A glutamine on a helix of Rpo11, a subunit of the archaeal DNA-directed RNA polymerase, sits where all three heavy-chain binding loops of a designed antibody fragment converge. The mutants below vary the antibody around this residue and across the neighboring surface. Every structure and every shift in binding described here comes from computation, with nothing measured at the bench.

The target sequence is: MSREGKTLRLGLKNHSTTIIEPLIQELNQNEDVEYCRYIVDHPDLDDPYLEVRVRNGTPEEALKKASAAVGEYFSSISE

The starting antibody is: VH: QVQLVQSGAEVKKPGASVKVSCKAFGYPFINHEIHWVRQAPGQGLEWVGWINPYSGTTNYAQKFQGRVTMTRDTSISTAYMELSRLRSDDTAVYYCARFSFLQDALDIWGQGTMVTVSS VL: DIQMTQSPSSVSASVGDRVTIACRASESINKWLNWYQQRPGKAPQLLIYAASRLESGVPSRFSGSGSGTDFTLTINSLQPEDFATYYCQQSFTKRLTFGGGTKLEIK

Co-folded model of the target and the binder:
Amino acid sequence: MSREGKTLRLGLKNHSTTIIEPLIQELNQNEDVEYCRYIVDHPDLDDPYLEVRVRNGTPEEALKKASAAVGEYFSSISE
Amino acid sequence: QVQLVQSGAEVKKPGASVKVSCKAFGYPFINHEIHWVRQAPGQGLEWVGWINPYSGTTNYAQKFQGRVTMTRDTSISTAYMELSRLRSDDTAVYYCARFSFLQDALDIWGQGTMVTVSS
Amino acid sequence: DIQMTQSPSSVSASVGDRVTIACRASESINKWLNWYQQRPGKAPQLLIYAASRLESGVPSRFSGSGSGTDFTLTINSLQPEDFATYYCQQSFTKRLTFGGGTKLEIK
């Protein structure tokens, strides 16, 4: 995890794409988020990461809010 | 296995409305935007807009603002695009396509729905 | 919105040829440029994403390059099934835009 100003890069080790897709969707709907993208620089050498840039607040705050929303969504799914 | 299946062809008169459906199979419907793209005969691809099926939030190309409405019914994994006040230059094949946030691209496309507007 | 300009609008080529198609954005879109292949009478299919990444199942004779405003799609050793129309499309903004397309015809 690294931070440069309004941009956070969060490394994704052993991640689930089932969770990553809705997480990115939530971040990109947030008015304080300029963008969120899933990035693989070198697929053979590097782990994927999320890059989150905010207009306001911190990317960590935006990420926390989005993670909570995704958790609530999965908790509300009926089988 | 993953696919988008669209409703059948429509023939309409100028001034009418059309509503095209797009049913998703084989993936979590609410986790991906559905984009609509049209193609007039012999012409290129033109982006119409998207809907976020989770929130219902939409974004429309300026050209269609005020004439297009995108909705969804999450209980049947189906997205809809309605275009009103049709005119002859709305004649086109209308595609729905899934957006992948992992690729930032339209990775799965429906088969297309031909809408013909003729006087 | 960001305008995408493709060139050429059409190209005639033979099986085995190398073909290059250009796409230019009106402003920098970083690497967020996709290529789609549309065979006659069919829906478009994703070919390349993030300027240079091949979609699953796409033959290695296809390649993409570029960043910023200038991008290229290259087909090495053209095959009969490659006769189609190719579109570039930017996903740098939430409002997607397509290039005008390049029709690849058999000579």
């Amino acid at each position: 995890m690294s931070r440069e100003g309004k941009t956070l890069r969060l490394g994704l080790k052993n991640h689930s794409t089932t969770i990553i897709e809705p997480l990115i969707q939530e971040l990109n709907q947030n008015e304080d988020v300029e963008y969120c993208r899933y990035i693989v620089d070198h697929p053979d050498l590097d782990d994927p990461y999320l890059e989150v840039r905010v207009r306001n607040g911190t990317p960590e705050e935006a990420l926390k809010k989005a993670s909570a929303a995704v958790g609530e969504y999965f908790s509300s799914i009926s089988e | 296995q993953v696919q988008l299946v669209q409703s059948g062809a429509e023939v309409k008169k100028p001034g009418a409305s059309v509503k095209v459906s797009c049913k998703a199979f084989g993936y979590p419907f609410i986790n991906h935007e559905i984009h609509w793209v049209r193609q007039a005969p012999g012409q290129g691809l033109e982006w119409v807009g998207w809907i976020n099926p989770y929130s219902g939030t939409t974004n429309y190309a300026q050209k269609f603002q005020g004439r297009v409405t995108m909705t969804r019914d999450t209980s049947i994994s189906t997205a809809y695009m309605e275009l009103s006040r049709l005119r002859s230059d709305d004649t086109a094949v209308y595609y729905c396509a899934r957006f992948s946030f992992l690729q930032d691209a339209l990775d799965i496309w429906g088969q297309g729905t031909m809408v013909t507007v003729s006087s | 919105d960001i305008q995408m300009t493709q060139s050429p609008s059409s190209v005639s080529a033979s099986v085995g040829d190398r073909v290059t198609i250009a796409c230019r954005a009106s402003e920098s879109i970083n690497k967020w440029l996709n290529w789609y292949q549309q065979r006659p009478g069919k829906a478009p299919q994703l070919l390349i994403y993030a300027a240079s990444r091949l979609e699953s199942g796409v033959p290695s004779r296809f390649s993409g390059s570029g960043s910023g405003t200038d991008f290229t799609l290259t087909i090495n050793s053209l095959q009969p099934e490659d006769f189609a129309t190719y579109y570039c499309q930017q996903s740098f903004t939430k409002r997607l835009t397509f290039g005008g397309g390049t029709k690849l015809e058999i000579k």

Antibody residues are labeled VH or VL, for the heavy or light variable domain, and residues without a chain label belong to the target. Numbering runs sequentially along each chain, without a standard antibody scheme.

The glutamine is Gln25, flanked on its helix by Glu21 and Gln29. While VH covers this helix, VL mainly meets a strand carrying Arg37 and the loop that follows it. Each mutant is built from and compared with the parent sequence, meaning the best design up to that point.

## VH 102 and VL 53

Together, VH Leu102→Pro and VL Arg53→Leu are predicted to impair binding severely. In the parent sequence, VH Leu102 in CDR-H3 nestles against Thr17, Glu21 and Tyr38, while VL Arg53 in CDR-L2 hydrogen-bonds to the Val40 backbone and leans on Pro43. The mutant cannot be placed reliably on the target. Proline may distort its loop, and a leucine side chain cannot supply arginine's hydrogen bond, but the two effects are inseparable here. Neither replacement is kept.

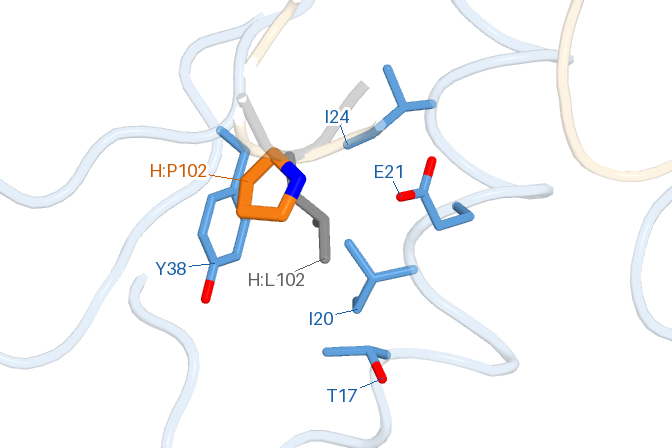
VH Leu102→Pro is laid onto the parent's pose, with the old side chain in gray, the new one in orange, and target Thr17, Ile20, Glu21, Ile24 and Tyr38 in blue. These views use one predicted model apiece and draw its polar contacts as dashes; the discussion ignores those that don't recur across predictions.

## VH 57

With VH Thr57→Glu, predicted affinity decreases sharply. The CDR-H2 threonine only grazes Gln29, so losing that contact seems too small an explanation, and the mutant yields no trustworthy complex to inspect. Perhaps a longer, negatively charged side chain is hard to accommodate here. Threonine stays.

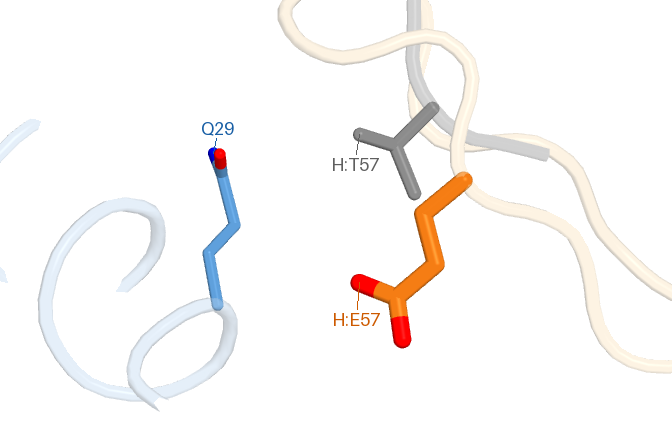
VH Thr57→Glu is shown beside target Gln29.

## VH 101

VH Phe101→Arg leaves predicted binding about the same. This CDR-H3 phenylalanine lies against Ile24 and Gln25, and its backbone hydrogen-bonds to Glu21. Arginine loses that bond and rests on Ile24 and Asn28, while the backbone of VH His32 gains a hydrogen bond to Gln25. Arginine's long hydrocarbon stem plausibly stands in for the ring, but without an advantage it is not adopted.

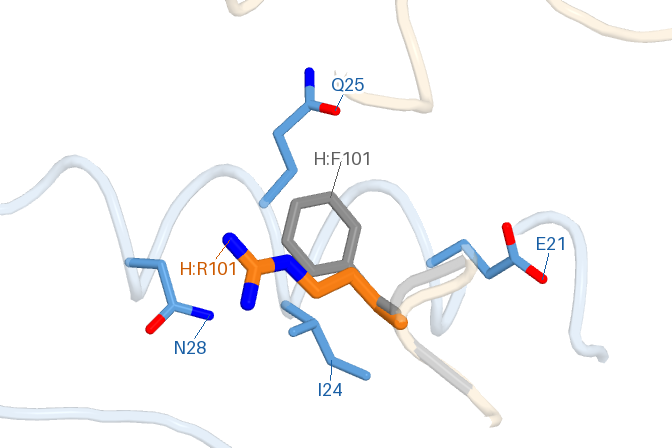
VH Phe101→Arg appears with target Glu21, Ile24, Gln25 and Asn28.

## VH 52

The calculation is essentially indifferent to VH Asn52→Ser. In CDR-H2, serine preserves asparagine's hydrogen bonds to Gln25 and Gln29, though it no longer presses against Gln25. The VH Asn31 backbone also picks up a bond to Gln25. Either small polar side chain appears able to serve these glutamines, and the parent sequence is unchanged.

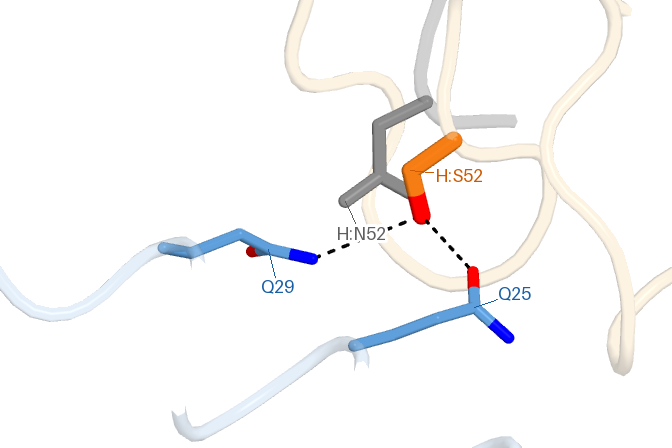
VH Asn52→Ser is drawn with target Gln25 and Gln29.

## VH 32

VH His32→Lys is predicted to improve binding. The CDR-H1 histidine already rests against Glu21, and lysine keeps that contact while adding a salt bridge. Histidine is mostly uncharged near neutral pH, so a dependable positive charge on a flexible arm probably suits the glutamate better. This mutant becomes the parent sequence.

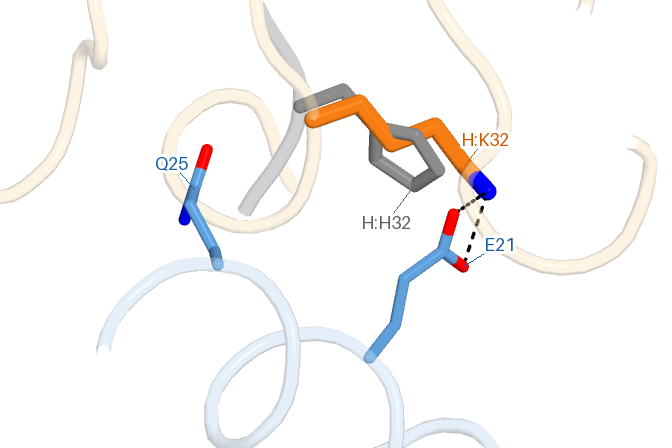
VH His32→Lys is shown with target Glu21 and Gln25.

## VH 50

VH Trp50→Glu makes little difference to predicted affinity. Although the chemistry changes drastically, neither side chain at this CDR-H2 position touches the target consistently, which may be why. A hydrogen bond appears between VH Tyr54 and Glu26 without a net benefit, and tryptophan is retained.

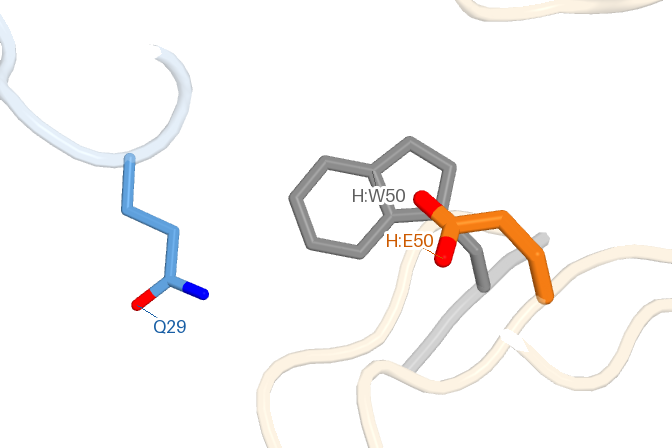
VH Trp50→Glu appears with target Gln29.

## VH 30 and VL 53

Combining VH Ile30→Leu with VL Arg53→Tyr is roughly neutral in the calculation. In CDR-H1, leucine reproduces isoleucine's contact with Tyr73 and its backbone hydrogen bond to Gln25. The VL tyrosine still lies against Pro43, a common partner for aromatic rings, but gives up the bond to the Val40 backbone. That bond looks dispensable, at least in this combination. The pair is not carried forward.

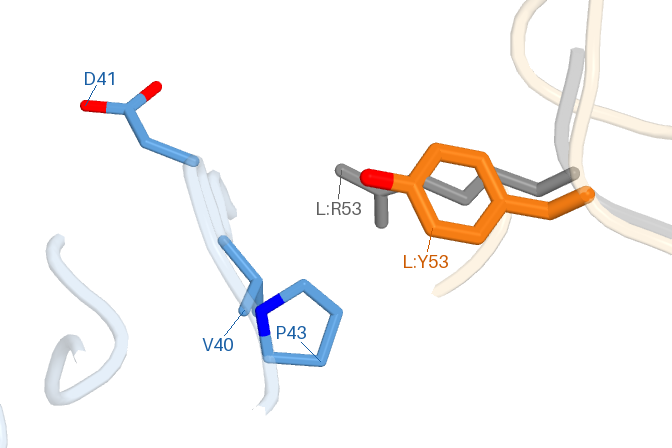
VL Arg53→Tyr is drawn with target Val40, Asp41 and Pro43.

## VH 102

VH Leu102→Lys brings a large predicted loss and is discarded. Leucine fits against Thr17, Glu21 and Tyr38, whereas the lysine mutant has no dependable bound arrangement. A nearby glutamate is evidently not enough to make lysine welcome. This spot probably calls for nonpolar packing, and tucking a charge into it would mean stripping away water at a cost.

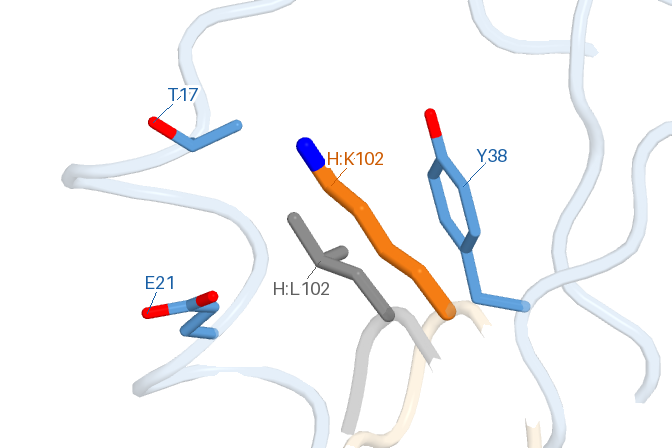
VH Leu102→Lys is shown among target Thr17, Glu21 and Tyr38.

## VL 53 and VL 94

The mutant carrying VL Arg53→Tyr and VL Lys94→Val is expected to be a much weaker binder. In the parent sequence, the arginine hydrogen-bonds to the Val40 backbone and the CDR-L3 lysine to the Asn28 backbone. The new contacts are too uncertain to read, but valine's short, nonpolar side chain could not make lysine's bond. Since the tyrosine is tolerated alongside VH Ile30→Leu, suspicion falls on valine, although it is not tested alone. Both replacements are dropped.

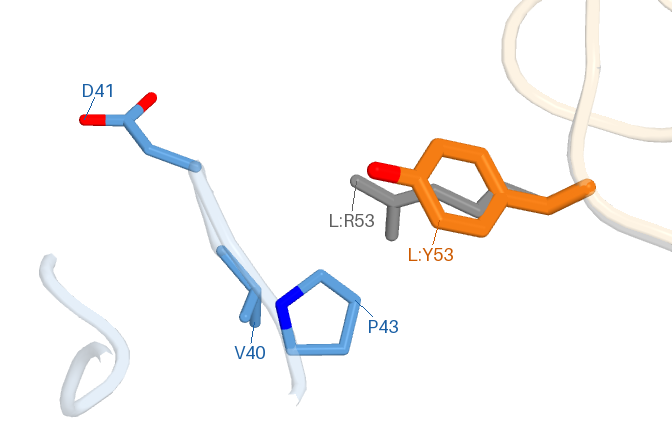
VL Arg53→Tyr is laid onto the parent's pose beside target Val40, Asp41 and Pro43.

## VH 102 again

VH Leu102→Gln is strongly disfavored by the calculation. No convincing complex emerges to show what replaces leucine's contacts with Thr17, Glu21 and Tyr38. Glutamine is uncharged and close to leucine in size, which suggests that polarity, even without charge, is a problem here. Leucine stays.

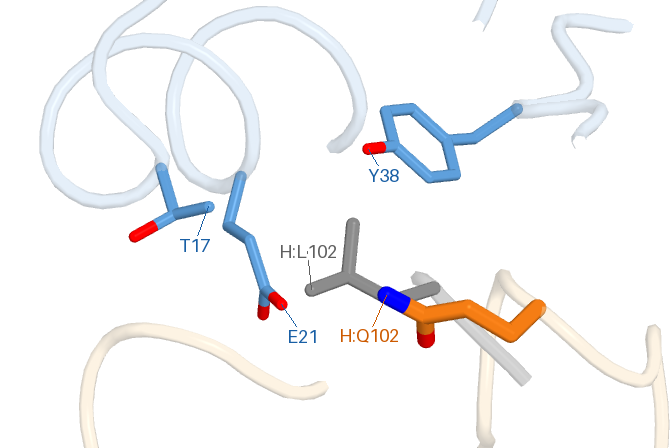
VH Leu102→Gln appears with target Thr17, Glu21 and Tyr38.

## VH 33

Predicted affinity increases with VH Glu33→Asn. The CDR-H1 glutamate merely brushes Gln25, whereas asparagine forms a hydrogen bond to it. An amide can both donate and accept such bonds, making it a natural partner for glutamine. Removing a negative charge near a helix bearing Glu21 and Glu26 may help too. Asparagine joins VH Lys32 in the parent sequence.

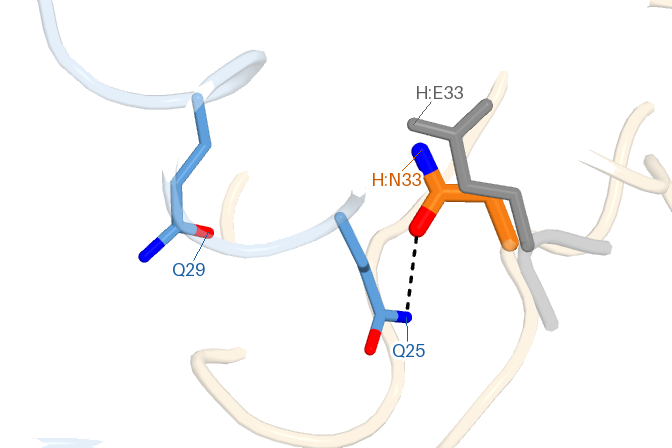
VH Glu33→Asn is drawn with target Gln25 and Gln29.

## VH 104

VH Asp104→Thr produces no clear predicted gain or loss. The CDR-H3 aspartate forms a salt bridge with Arg37, while threonine makes no lasting target contact. Arg37 also loses its hydrogen bond to the VL Ser91 backbone but gains packing from VL Phe92. That packing may compensate, or the salt bridge may be worth little in competition with water. Aspartate is kept.

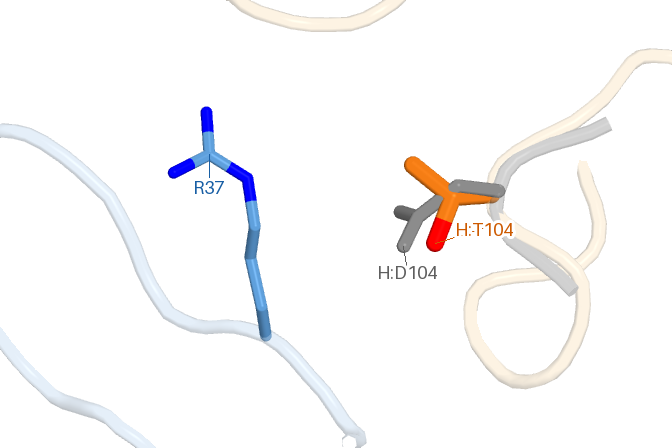
VH Asp104→Thr is shown beside target Arg37.

## VH 32 again

VH Lys32→Val is predicted to impair binding. Valine only skims Gln25, giving up both the packing and the salt bridge with Glu21. VH Phe101 also loses its packing and backbone hydrogen bond to that glutamate. Taken with histidine, this suggests that both reach and positive charge count at this position, and lysine remains.

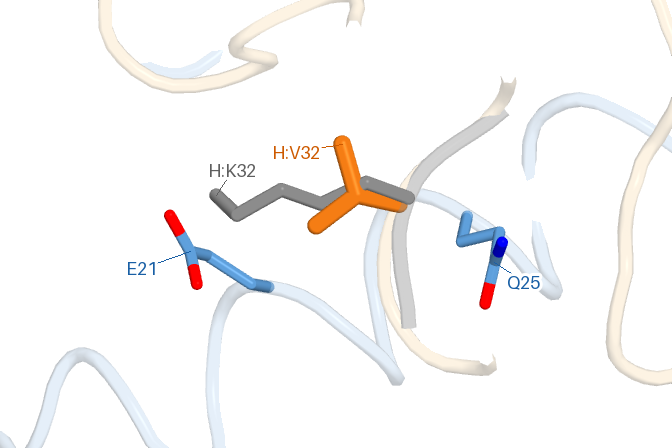
VH Lys32→Val appears with target Glu21 and Gln25.

## Back to VH 102

With VH Leu102→Val, the antibody is expected to be a weaker binder. Valine still meets Glu21 and Tyr38 but falls short of Thr17, and both VH Lys32 and VH Phe101 stop packing against Glu21. The predicted loss is milder than those for lysine and glutamine, consistent with a site that prefers a nonpolar side chain of leucine's length. The parent sequence stands.

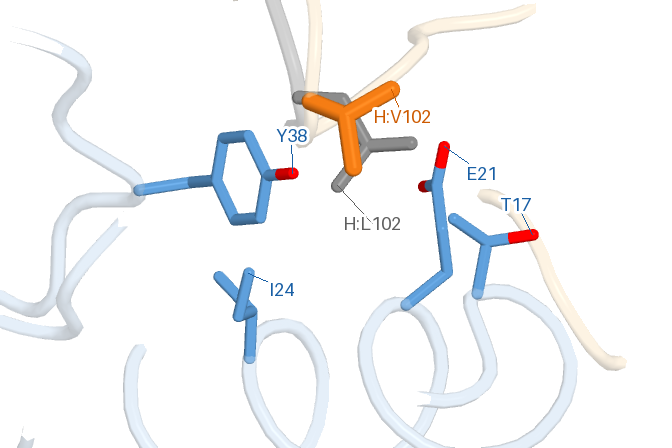
VH Leu102→Val is drawn with target Thr17, Glu21, Ile24 and Tyr38.

## VH 101 again

Predicted affinity decreases with VH Phe101→Asn. In the current parent sequence, phenylalanine spreads over Glu21, Ile24, Gln25 and Asn28, with its backbone bonded to Glu21. Asparagine retains only the Ile24 contact. Because arginine is tolerated in the starting design, the need may be for enough size to cover the helix, aromatic or not. Phenylalanine is retained.

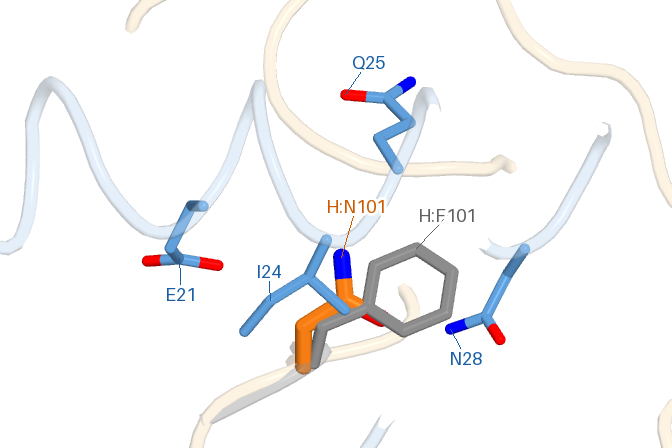
VH Phe101→Asn is shown with target Glu21, Ile24, Gln25 and Asn28.

## VH 54 and VH 57

Pairing VH Tyr54→Arg with VH Thr57→Val gives a large predicted gain. Both lie in CDR-H2. Arginine trades tyrosine's contact with Tyr73 for a hydrogen bond to Gln25, and valine settles against Gln29, which threonine hardly reaches. Arginine's length may let it join the bonding around Gln25. Valine has threonine's shape without the hydroxyl, and the contrast with glutamate hints that this spot prefers something compact and uncharged. Neither replacement can be credited alone, and both enter the parent sequence.

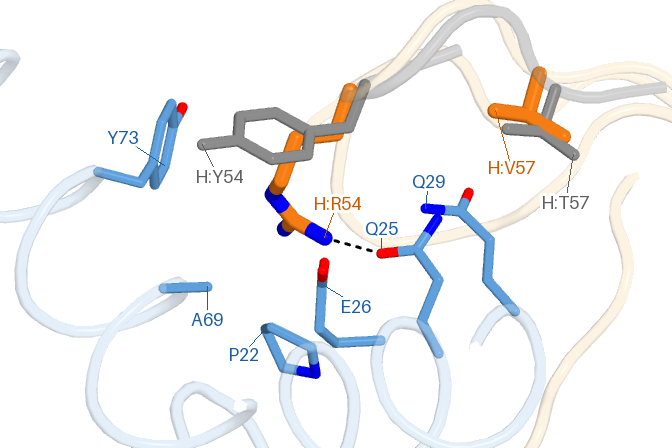
VH Tyr54→Arg and VH Thr57→Val appear with target Pro22, Gln25, Glu26, Gln29, Ala69 and Tyr73.

## VL 32

After VL Trp32→Glu, predicted binding is much as before. The CDR-L1 tryptophan lies against Arg37 and Ile39. Glutamate lets go of Ile39 but stays against Arg37 and forms a salt bridge with it. Meanwhile, Arg37 loses its salt bridge to VH Asp104 and its bond to the VL Ser91 backbone, and gains packing from VL Phe92. Elsewhere, VH Arg54 forms a salt bridge with Glu26. These exchanges seem to cancel, and tryptophan stays.

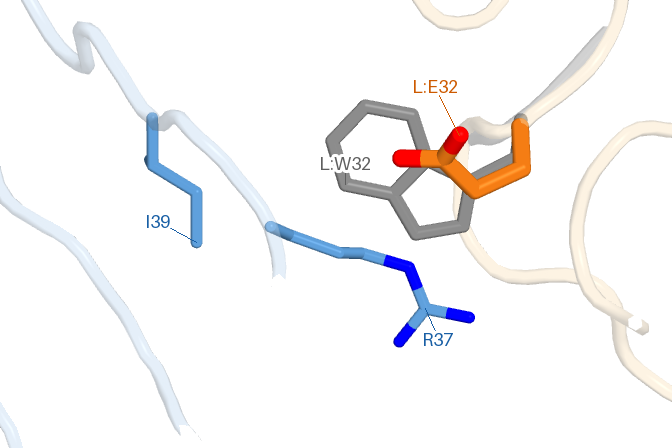
VL Trp32→Glu is drawn with target Arg37 and Ile39.

## What Rpo11 wants from a binder

The best design of the series carries VH His32→Lys, VH Glu33→Asn, VH Tyr54→Arg and VH Thr57→Val. It is expected to be a much stronger binder than the starting antibody, and its interface is modeled with confidence.

Its sequence is: VH: QVQLVQSGAEVKKPGASVKVSCKAFGYPFINKNIHWVRQAPGQGLEWVGWINPRSGVTNYAQKFQGRVTMTRDTSISTAYMELSRLRSDDTAVYYCARFSFLQDALDIWGQGTMVTVSS VL: DIQMTQSPSSVSASVGDRVTIACRASESINKWLNWYQQRPGKAPQLLIYAASRLESGVPSRFSGSGSGTDFTLTINSLQPEDFATYYCQQSFTKRLTFGGGTKLEIK

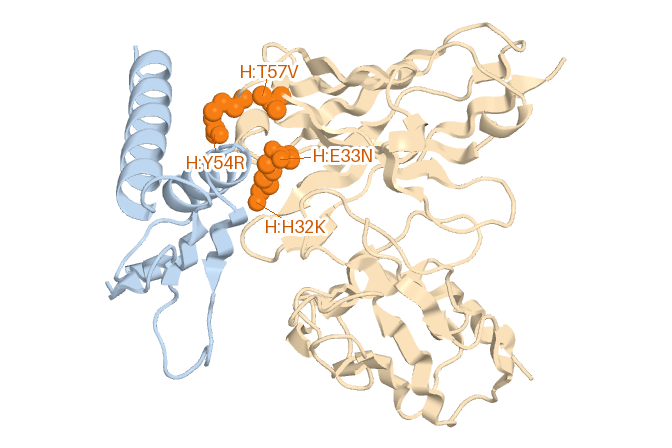
The whole final complex shows the target in pale blue and the antibody in pale orange, with side chains that differ from the start as orange spheres.

The predictions favor a close fit of CDR-H3 against the target helix. That means leucine at VH 102, nonpolar and long enough to span Thr17, Glu21 and Tyr38, and a large side chain at VH 101 to cover Ile24. Around this core, they favor a positive charge at VH 32 for Glu21 and small, neutral hydrogen-bonding residues at VH 33 and VH 52 for Gln25. Arginine at VH 54 and valine at VH 57 are favored as a pair, engaging Gln25 and Gln29.

The calculations argue against polar, charged or shorter residues at VH 102, valine at VH 32, asparagine at VH 101 and glutamate at VH 57. Proline at VH 102 and removal of VL Lys94 also look risky, though that evidence comes only from double mutants. Rearranging the salt bridges at Arg37 changes little, so the predictions favor concentrating on the helix face formed by Glu21, Gln25 and Gln29.